Minibinder design against F0F1 ATP synthase subunit epsilon

The target was F0F1 ATP synthase subunit epsilon from Micrococcales.

Target sequence: MAAVLNVEVVSRESVVWQGEAKYVRARTAAGDIGVMAGHQPTLALLSEDGELVIDPVDGERKTARLHEGFLTVSNNRVVIAAKSADI

Starting binder: NLSPNIVTFPEDDDDDDDPYVRAGKQIIEYLNQNPDPDSIEKALKLLAKTTELGLDILKVLEKYVKNDPELYKKIKKYIKILEKKLKKLQ

A model of the two together, with the target as the first chain:
Amino acid sequence: MAAVLNVEVVSRESVVWQGEAKYVRARTAAGDIGVMAGHQPTLALLSEDGELVIDPVDGERKTARLHEGFLTVSNNRVVIAAKSADI
Amino acid sequence: NLSPNIVTFPEDDDDDDDPYVRAGKQIIEYLNQNPDPDSIEKALKLLAKTTELGLDILKVLEKYVKNDPELYKKIKKYIKILEKKLKKLQ
């Protein structure tokens, strides 16, 4: 098996979701970004006209819409910060 | 007290916890891996394209970059810019 991502979705008030995932996809200002283990260090501003998709290692695919958000990835850790998030 | 130790939340002062610290630490790692002036400026401008979120995140970054006076000054500059923007929107 493949290595996994450690994903956190955070808002001002809380860690909205946290878990291990095989894949994360989001819409950025420059287009869609797909993240798997081994992805290079990245910081991206998320657009609101797409959805955030997370494929957890255990469980069903999750989707979310964010209001003001960005995605960071480094060392197989993905942190998505948003003003608000609906998962 | 933000700790680098895994699985341990870094702060133990009551329930006062800042979820954005996770994002701030990750952005610092990104900046350390991309230290050229252009990459740093792009990252800060990207945060500054938001208003409330970017301000909150920049204030987190301010706490953790004290050892880098050049970056610290840039972060303070963008904080002031966003604070002015927020006053205008009110």
């Amino acid at each position: 098996m493949a290595a996994v991502l450690n994903v956190e979705v955070v808002s001002r008030e809380s860690v909205v979701w946290q878990g291990e995932a095989k894949y994360v996809r989001a819409r950025t200002a420059a287009g869609d970004i797909g993240v798997m283990a081994g992805h290079q260090p990245t910081l991206a501003l998320l657009s609101e006209d797409g959805e955030l998709v997370i494929d957890p290692v255990d469980g069903e695919r999750k989707t979310a819409r964010l209001h003001e958000g960005f995605l960071t990835v480094s060392n197989n850790r993905v942190v998505i910060a948003a003003k608000s998030a609906d998962i | 007290n933000l700790s680098p130790n895994i699985v341990t939340f870094p702060e133990d002062d009551d329930d006062d916890d800042d979820p954005y610290v996770r994002a701030g630490k990750q952005i610092i790692e990104y900046l350390n891996q991309n230290p050229d002036p252009d990459s740093i400026e792009k990252a800060l401008k990207l945060l500054a394209k938001t208003t409330e979120l970017g301000l909150d995140i920049l204030k987190v970054l301010e706490k953790y970059v004290k050892n880098d006076p050049e970056l610290y000054k840039k972060i303070k500059k963008y904080i002031k810019i966003l604070e002015k923007k927020l006053k205008k929107l009110q």

All structures and binding effects here were computed, not measured.

With p.Ala23Phe, predicted binding was unaffected, and the starting design remained the running best. The binder's Ala23, in helix 2, had touched only the target's Phe70, whereas phenylalanine also reached Leu71, Thr72, Val79 and Ala81 on the target's strands. The binder's Ile27 and Ile57 lost their hold on Phe70, which may have cancelled the gain.

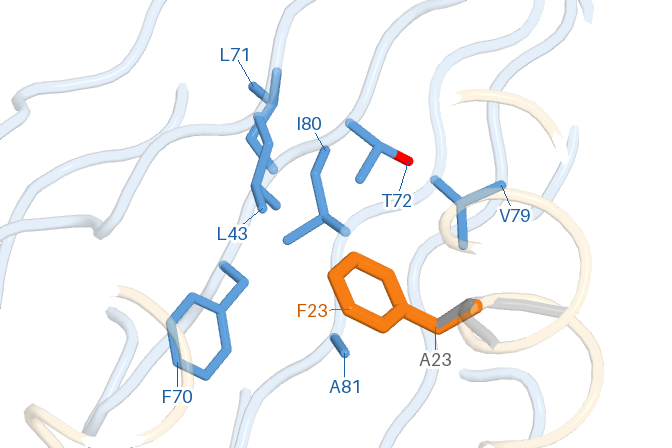
Close-up of p.Ala23Phe near target Phe70, Thr72 and Val79, with the old side chain gray, the new one orange and target residues blue. Only one of the repeated predictions is pictured each time, with dashes for its possible hydrogen bonds; a bond that most other predictions lack is treated as absent in the text.

The design with p.Gln26Asn + p.Tyr30Trp + p.Leu46Pro was flagged as probably far looser than the running best. The binder's Asn26 gained a hydrogen bond to target Thr72 but left Val79. Tryptophan at 30 hydrogen-bonded to the backbone of target Pro41 but gave up tyrosine's packing on Thr42 and Leu43. Proline at 46 only grazed the target's Leu43 to Leu45 stretch, which leucine had covered, and may also have strained helix 3. No single mutation could be blamed.

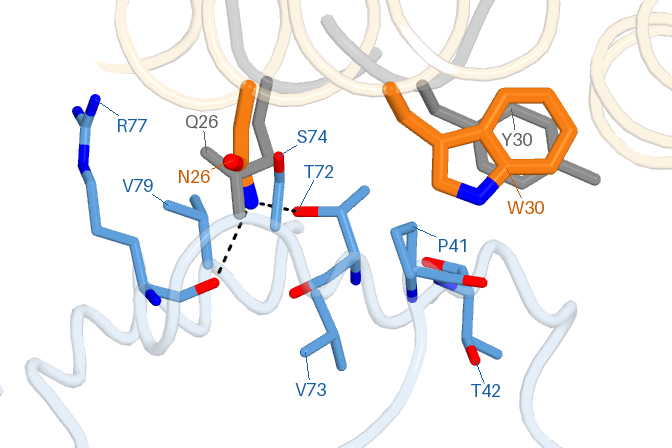
Close-up of p.Gln26Asn + p.Tyr30Trp with target Pro41, Thr42, Thr72 and Val79.

The p.Ala23Phe + p.Gln26Asn + p.Thr50Ser variant, set against the running best, was a stronger predicted binder and replaced it. The binder's Phe23 again spread across the target's strands. Asn26 added a hydrogen bond to target Thr72 while keeping glutamine's contacts with Val79 and the Arg77 backbone. In the binder loop, Ser50 traded threonine's packing on target Leu45 for contact with Phe70 and a hydrogen bond to Glu68. Since Phe23 alone had been neutral, the gain presumably needed at least one of the other mutations.

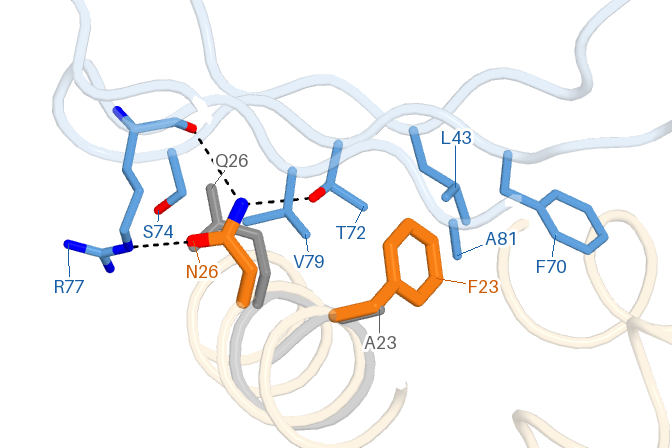
Close-up of p.Gln26Asn + p.Ala23Phe with target Phe70, Thr72, Arg77 and Val79.

With p.Phe23Tyr + p.Gln33His + p.Leu46Val, predicted binding suffered badly. The binder's Tyr23 hydrogen-bonded to target Thr72 and lost Leu71, while Asn26 lost its own bond to Thr72, suggesting competition for that partner. His33 preserved glutamine's contacts with target Pro41 and Ser74, and Val46 still covered Leu43 to Leu45 while adding Phe70. These modest shifts did not clearly account for so large a drop.

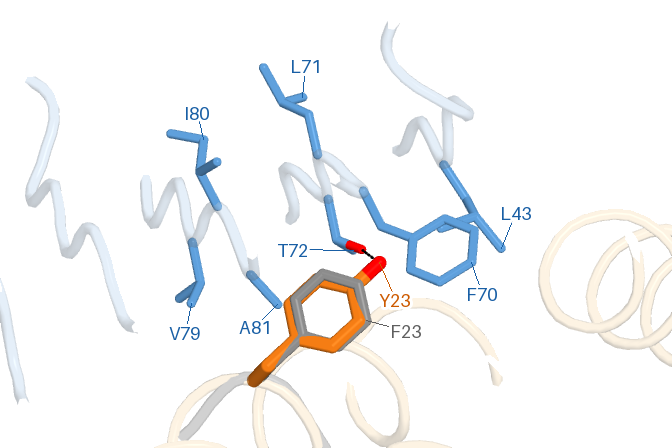
Close-up of p.Phe23Tyr with target Phe70, Leu71, Thr72 and Val79.

Next, p.Ala43Asp was flagged as probably indistinguishable from the running best, and was not kept. The binder's Ala43, in helix 3, had scarcely reached the target's Leu43. Aspartate packed against that leucine but found no polar partner on the target, so it seemed to have little to offer there.

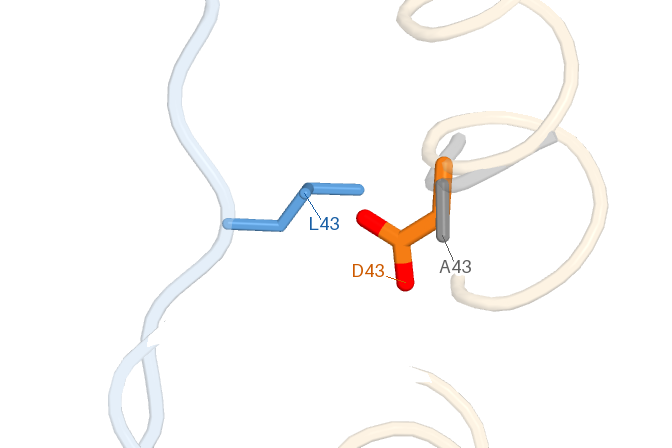
Close-up of p.Ala43Asp with target Leu43.

The p.Pro19Leu + p.Ser50His + p.Leu53Ile variant was predicted to bind about as well as the running best, which stayed in place. The binder's Leu19 kept proline's contacts with target Glu13 and Ser14 but lost Val10 and Arg12, and neighbouring Tyr20 let go of Ser11 and Arg12. His50 retained the hydrogen bond to target Glu68. In helix 4, Ile53 stayed on target Phe70 and Ala82, left Gly69, and reached Arg12, Ala81 and Lys83. Gains and losses may have balanced.

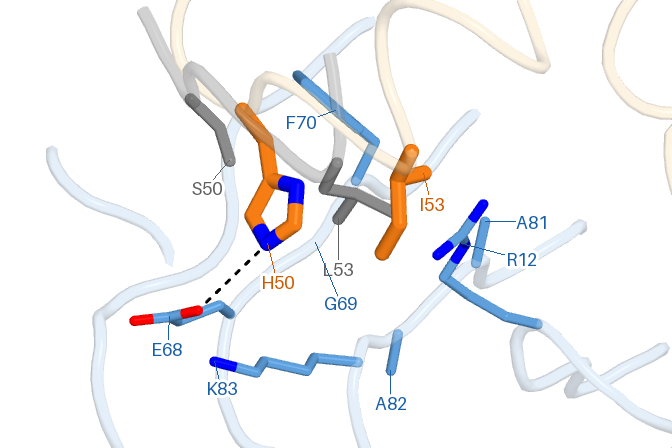
Close-up of p.Leu53Ile + p.Ser50His with target Arg12, Glu68, Phe70 and Ala82.

With p.Ala43Gly + p.Leu53Glu + p.Asp56Asn, modelled binding fell sharply. Glycine, like alanine, hardly met target Leu43, though it can destabilize a helix. The binder's Glu53 formed a salt bridge with target Arg12, but lost leucine's packing on Gly69 and Ala82 and put a charge beside Phe70. Neutral Asn56 gave up aspartate's salt bridge to Arg12, and the binder's Tyr20 lost its bond to that residue's backbone. New charge pairing apparently did not compensate for these combined changes.

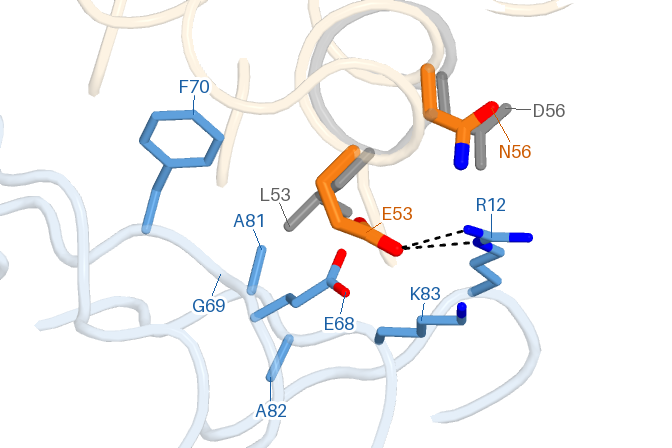
Close-up of p.Leu53Glu + p.Asp56Asn with target Arg12, Gly69, Phe70 and Ala82.

The single mutation p.Tyr20Glu was flagged as probably much looser than the running best. The binder's Tyr20, in helix 2, had packed on target Val10, Ser11, Arg12 and Ala81 and hydrogen-bonded to the backbones of Arg12 and Ala82. Glutamate kept only the packing on Arg12, and the binder's Pro19 and Arg22 lost contacts too. The site appeared to need tyrosine's combination of a broad ring and hydrogen bonding, which a charge complementary to the arginine could not replace.

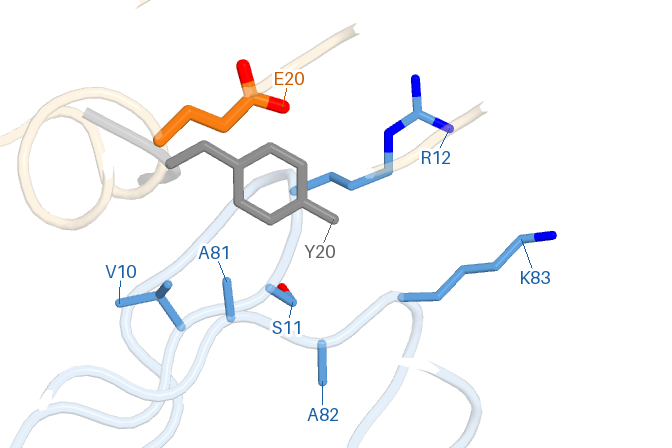
Close-up of p.Tyr20Glu with target Val10, Ser11, Arg12, Ala81 and Ala82.

The p.Glu29Ile variant, set against the running best, was an equivalent predicted binder and was not adopted. In helix 2, the binder's Glu29 had made a hydrogen bond to target Ser74 and a salt bridge to Arg77, whereas isoleucine simply rested on Ser74. The binder's Gln33 gained a bond to target Asn75, and Asn26 lost one to Thr72. The glutamate's polar contacts seemed dispensable, perhaps because water competes for such partners.

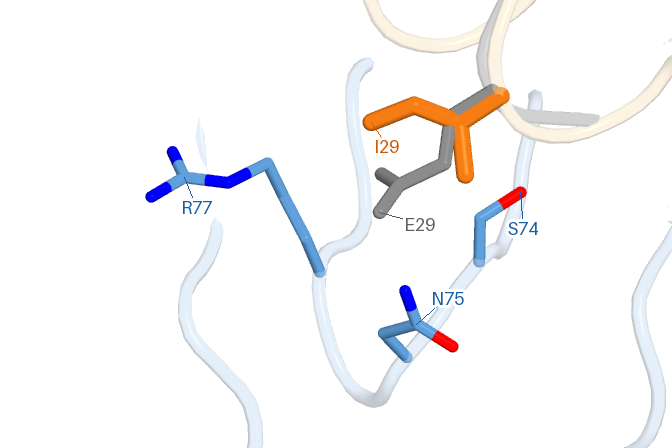
Close-up of p.Glu29Ile with target Ser74, Asn75 and Arg77.

With p.Ile27Ala, predicted binding improved, and this design became the running best. The binder's Ile27, in helix 2, had packed on target Leu43 and Thr72, while alanine only brushed Thr72. Elsewhere, the binder's Ile57 regained target Phe70. Lost packing would not itself explain an improvement, but removing a branched side chain one turn from bulky Phe23 may have relieved crowding, and alanine also suits a helix well.

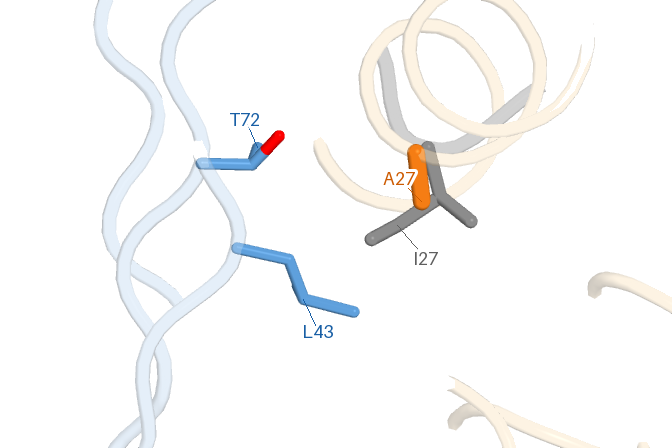
Close-up of p.Ile27Ala with target Leu43 and Thr72.

The p.Asp56Glu design was flagged as probably no different from the running best, so aspartate stayed. Both side chains formed a salt bridge from the binder's helix 4 to target Arg12, and the longer glutamate also packed against it. With the charge conserved, length appeared to matter little.

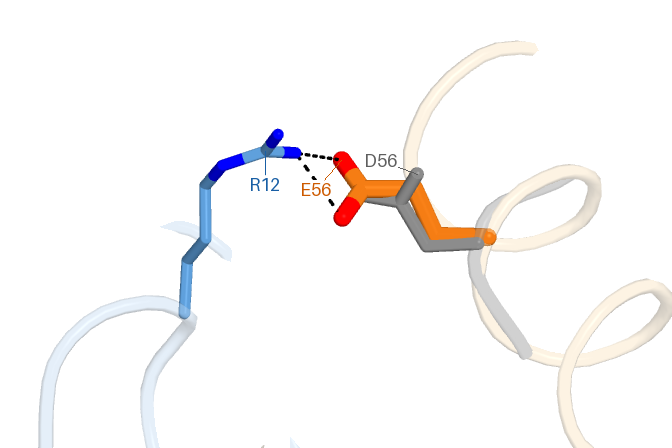
Close-up of p.Asp56Glu with target Arg12.

The p.Tyr30Ser variant, set against the running best, was a weaker predicted binder. The binder's Tyr30 had lain across target Pro41, Thr42 and Leu43, and serine replaced that packing with a hydrogen bond to the Thr42 backbone. The binder's Glu52 also came close to the like-charged target Glu68. As in the earlier design containing Trp30, a backbone bond seemed a poor exchange for covering this patch.

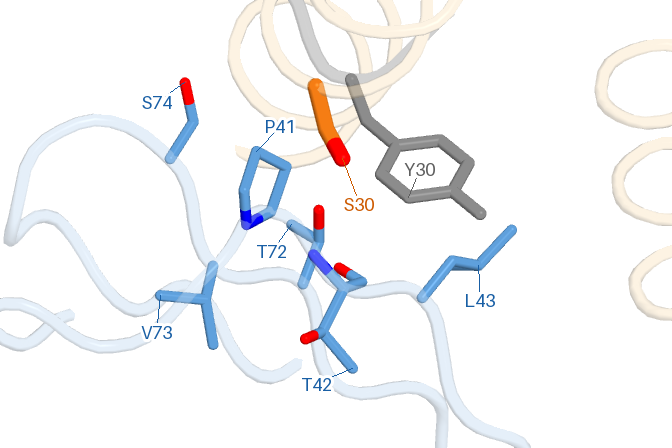
Close-up of p.Tyr30Ser with target Pro41, Thr42 and Leu43.

With p.Leu47Asn, predicted binding suffered. Both residues packed from the binder's helix 3 onto target Phe70, and the only contact lost was between the binder's Phe23 and target Leu71. The contacts explained little, but a polar amide probably paid a price for shedding water beside an aromatic ring, where leucine sat comfortably.

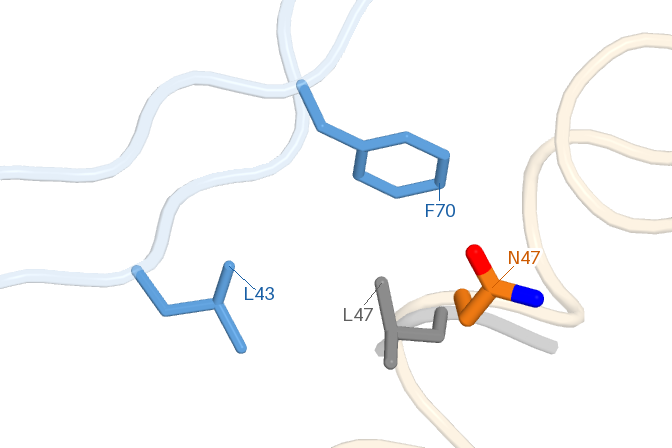
Close-up of p.Leu47Asn with target Leu43 and Phe70.

The design with p.Phe23Met + p.Ala43Trp + p.Lys49Met was flagged as probably far looser than the running best. The binder's Met23 kept much of phenylalanine's footprint and added target Ile80, but lost Leu43 and Leu71. Trp43 pressed onto target Leu43 and Phe70, while Met49 largely withdrew from Leu45, where lysine had packed. The binder's Tyr20, Asn26 and Glu29 each lost hydrogen bonding to the target. The added bulk may have displaced helix 2, although the mutations could not be judged separately.

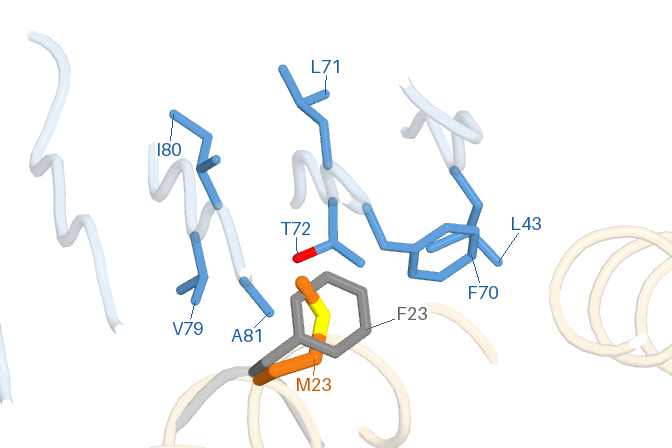
Close-up of p.Phe23Met with target Leu43, Phe70, Leu71 and Ile80.

The p.Tyr30Ile + p.Leu47Ile + p.Gly54Leu variant was a far weaker predicted binder than the running best. It could not be placed reliably on the target, so its contacts were unknown. It removed the binder ring covering target Pro41 to Leu43, reshaped a side chain resting on Phe70, and added bulk in helix 4 where Gly54 had only skimmed Phe70. Any of these could have disturbed the fit.

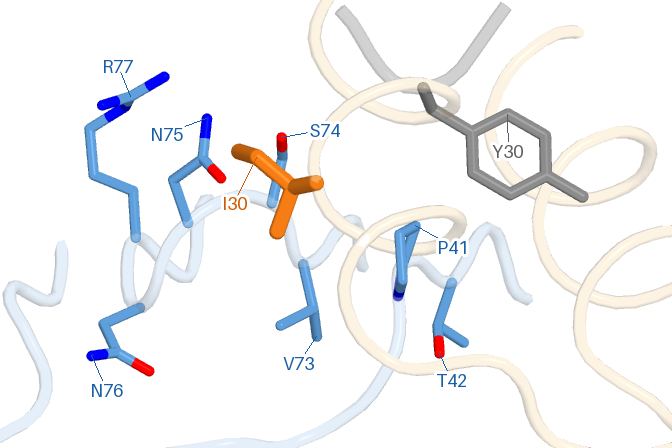
Close-up of p.Tyr30Ile, with the variant laid onto the earlier design's pose, near target Pro41, Thr42 and Ser74.

With p.Leu46Thr, predicted binding was essentially unchanged, and leucine stayed. The binder's Thr46 still covered target Leu43, Ala44 and Leu45, though it no longer reached Phe70. Elsewhere, the binder's Asn26 and Glu29 lost polar contacts with target Arg77, and Gln33 gained one with Asn75. Tolerance of threonine suggested that the similarly shaped valine had not been the main problem in its earlier combination.

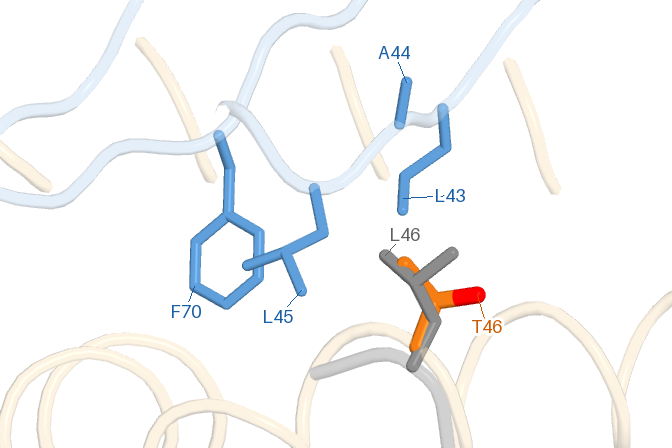
Close-up of p.Leu46Thr with target Leu43, Ala44, Leu45 and Phe70.

The best design overall carried p.Ala23Phe + p.Gln26Asn + p.Ile27Ala + p.Thr50Ser. It was predicted to bind far better than the starting design, with a confidently modelled interface.

Final binder: NLSPNIVTFPEDDDDDDDPYVRFGKNAIEYLNQNPDPDSIEKALKLLAKSTELGLDILKVLEKYVKNDPELYKKIKKYIKILEKKLKKLQ

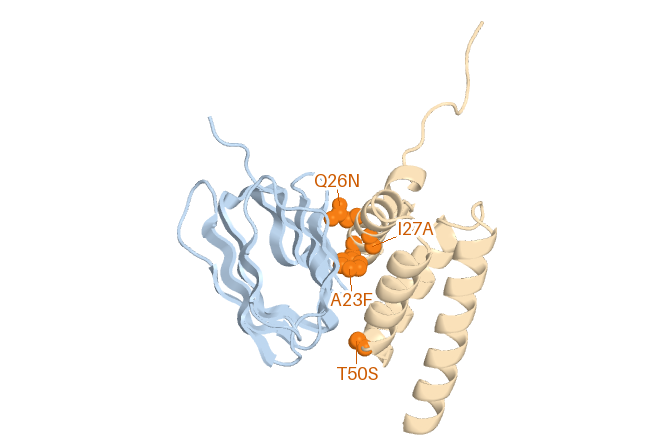
The whole final complex, with the target pale blue, the binder pale orange and side chains that differ from the start as orange spheres.

The predictions favored a binder that covered the target's largely hydrophobic face around Leu43, Phe70 and Val79 without crowding it. The clearest preferences were for tyrosine at binder position 20, against target Val10 to Arg12 and Ala81, tyrosine at 30 over target Pro41 to Leu43, and nonpolar leucine at 47 on target Phe70. Phenylalanine at binder position 23 was favored in company with Asn26 and Ser50, short polar residues that reached target Thr72 or Arg77, and Glu68, respectively. In that setting, position 27 did better with alanine than isoleucine.

The predictions also accepted either acidic residue at binder position 56, facing target Arg12, and leucine or isoleucine at 53, the latter tested only in combination. Binder positions 29, 43 and 46 each tolerated a change of character. The changes to avoid were replacing either tyrosine with a smaller polar or charged residue, and putting a polar side chain at 47. Proline in helix 3, charge at 53, loss of charge at 56 and large residues at 43 or 54 were also suspect, though each appeared only alongside other mutations.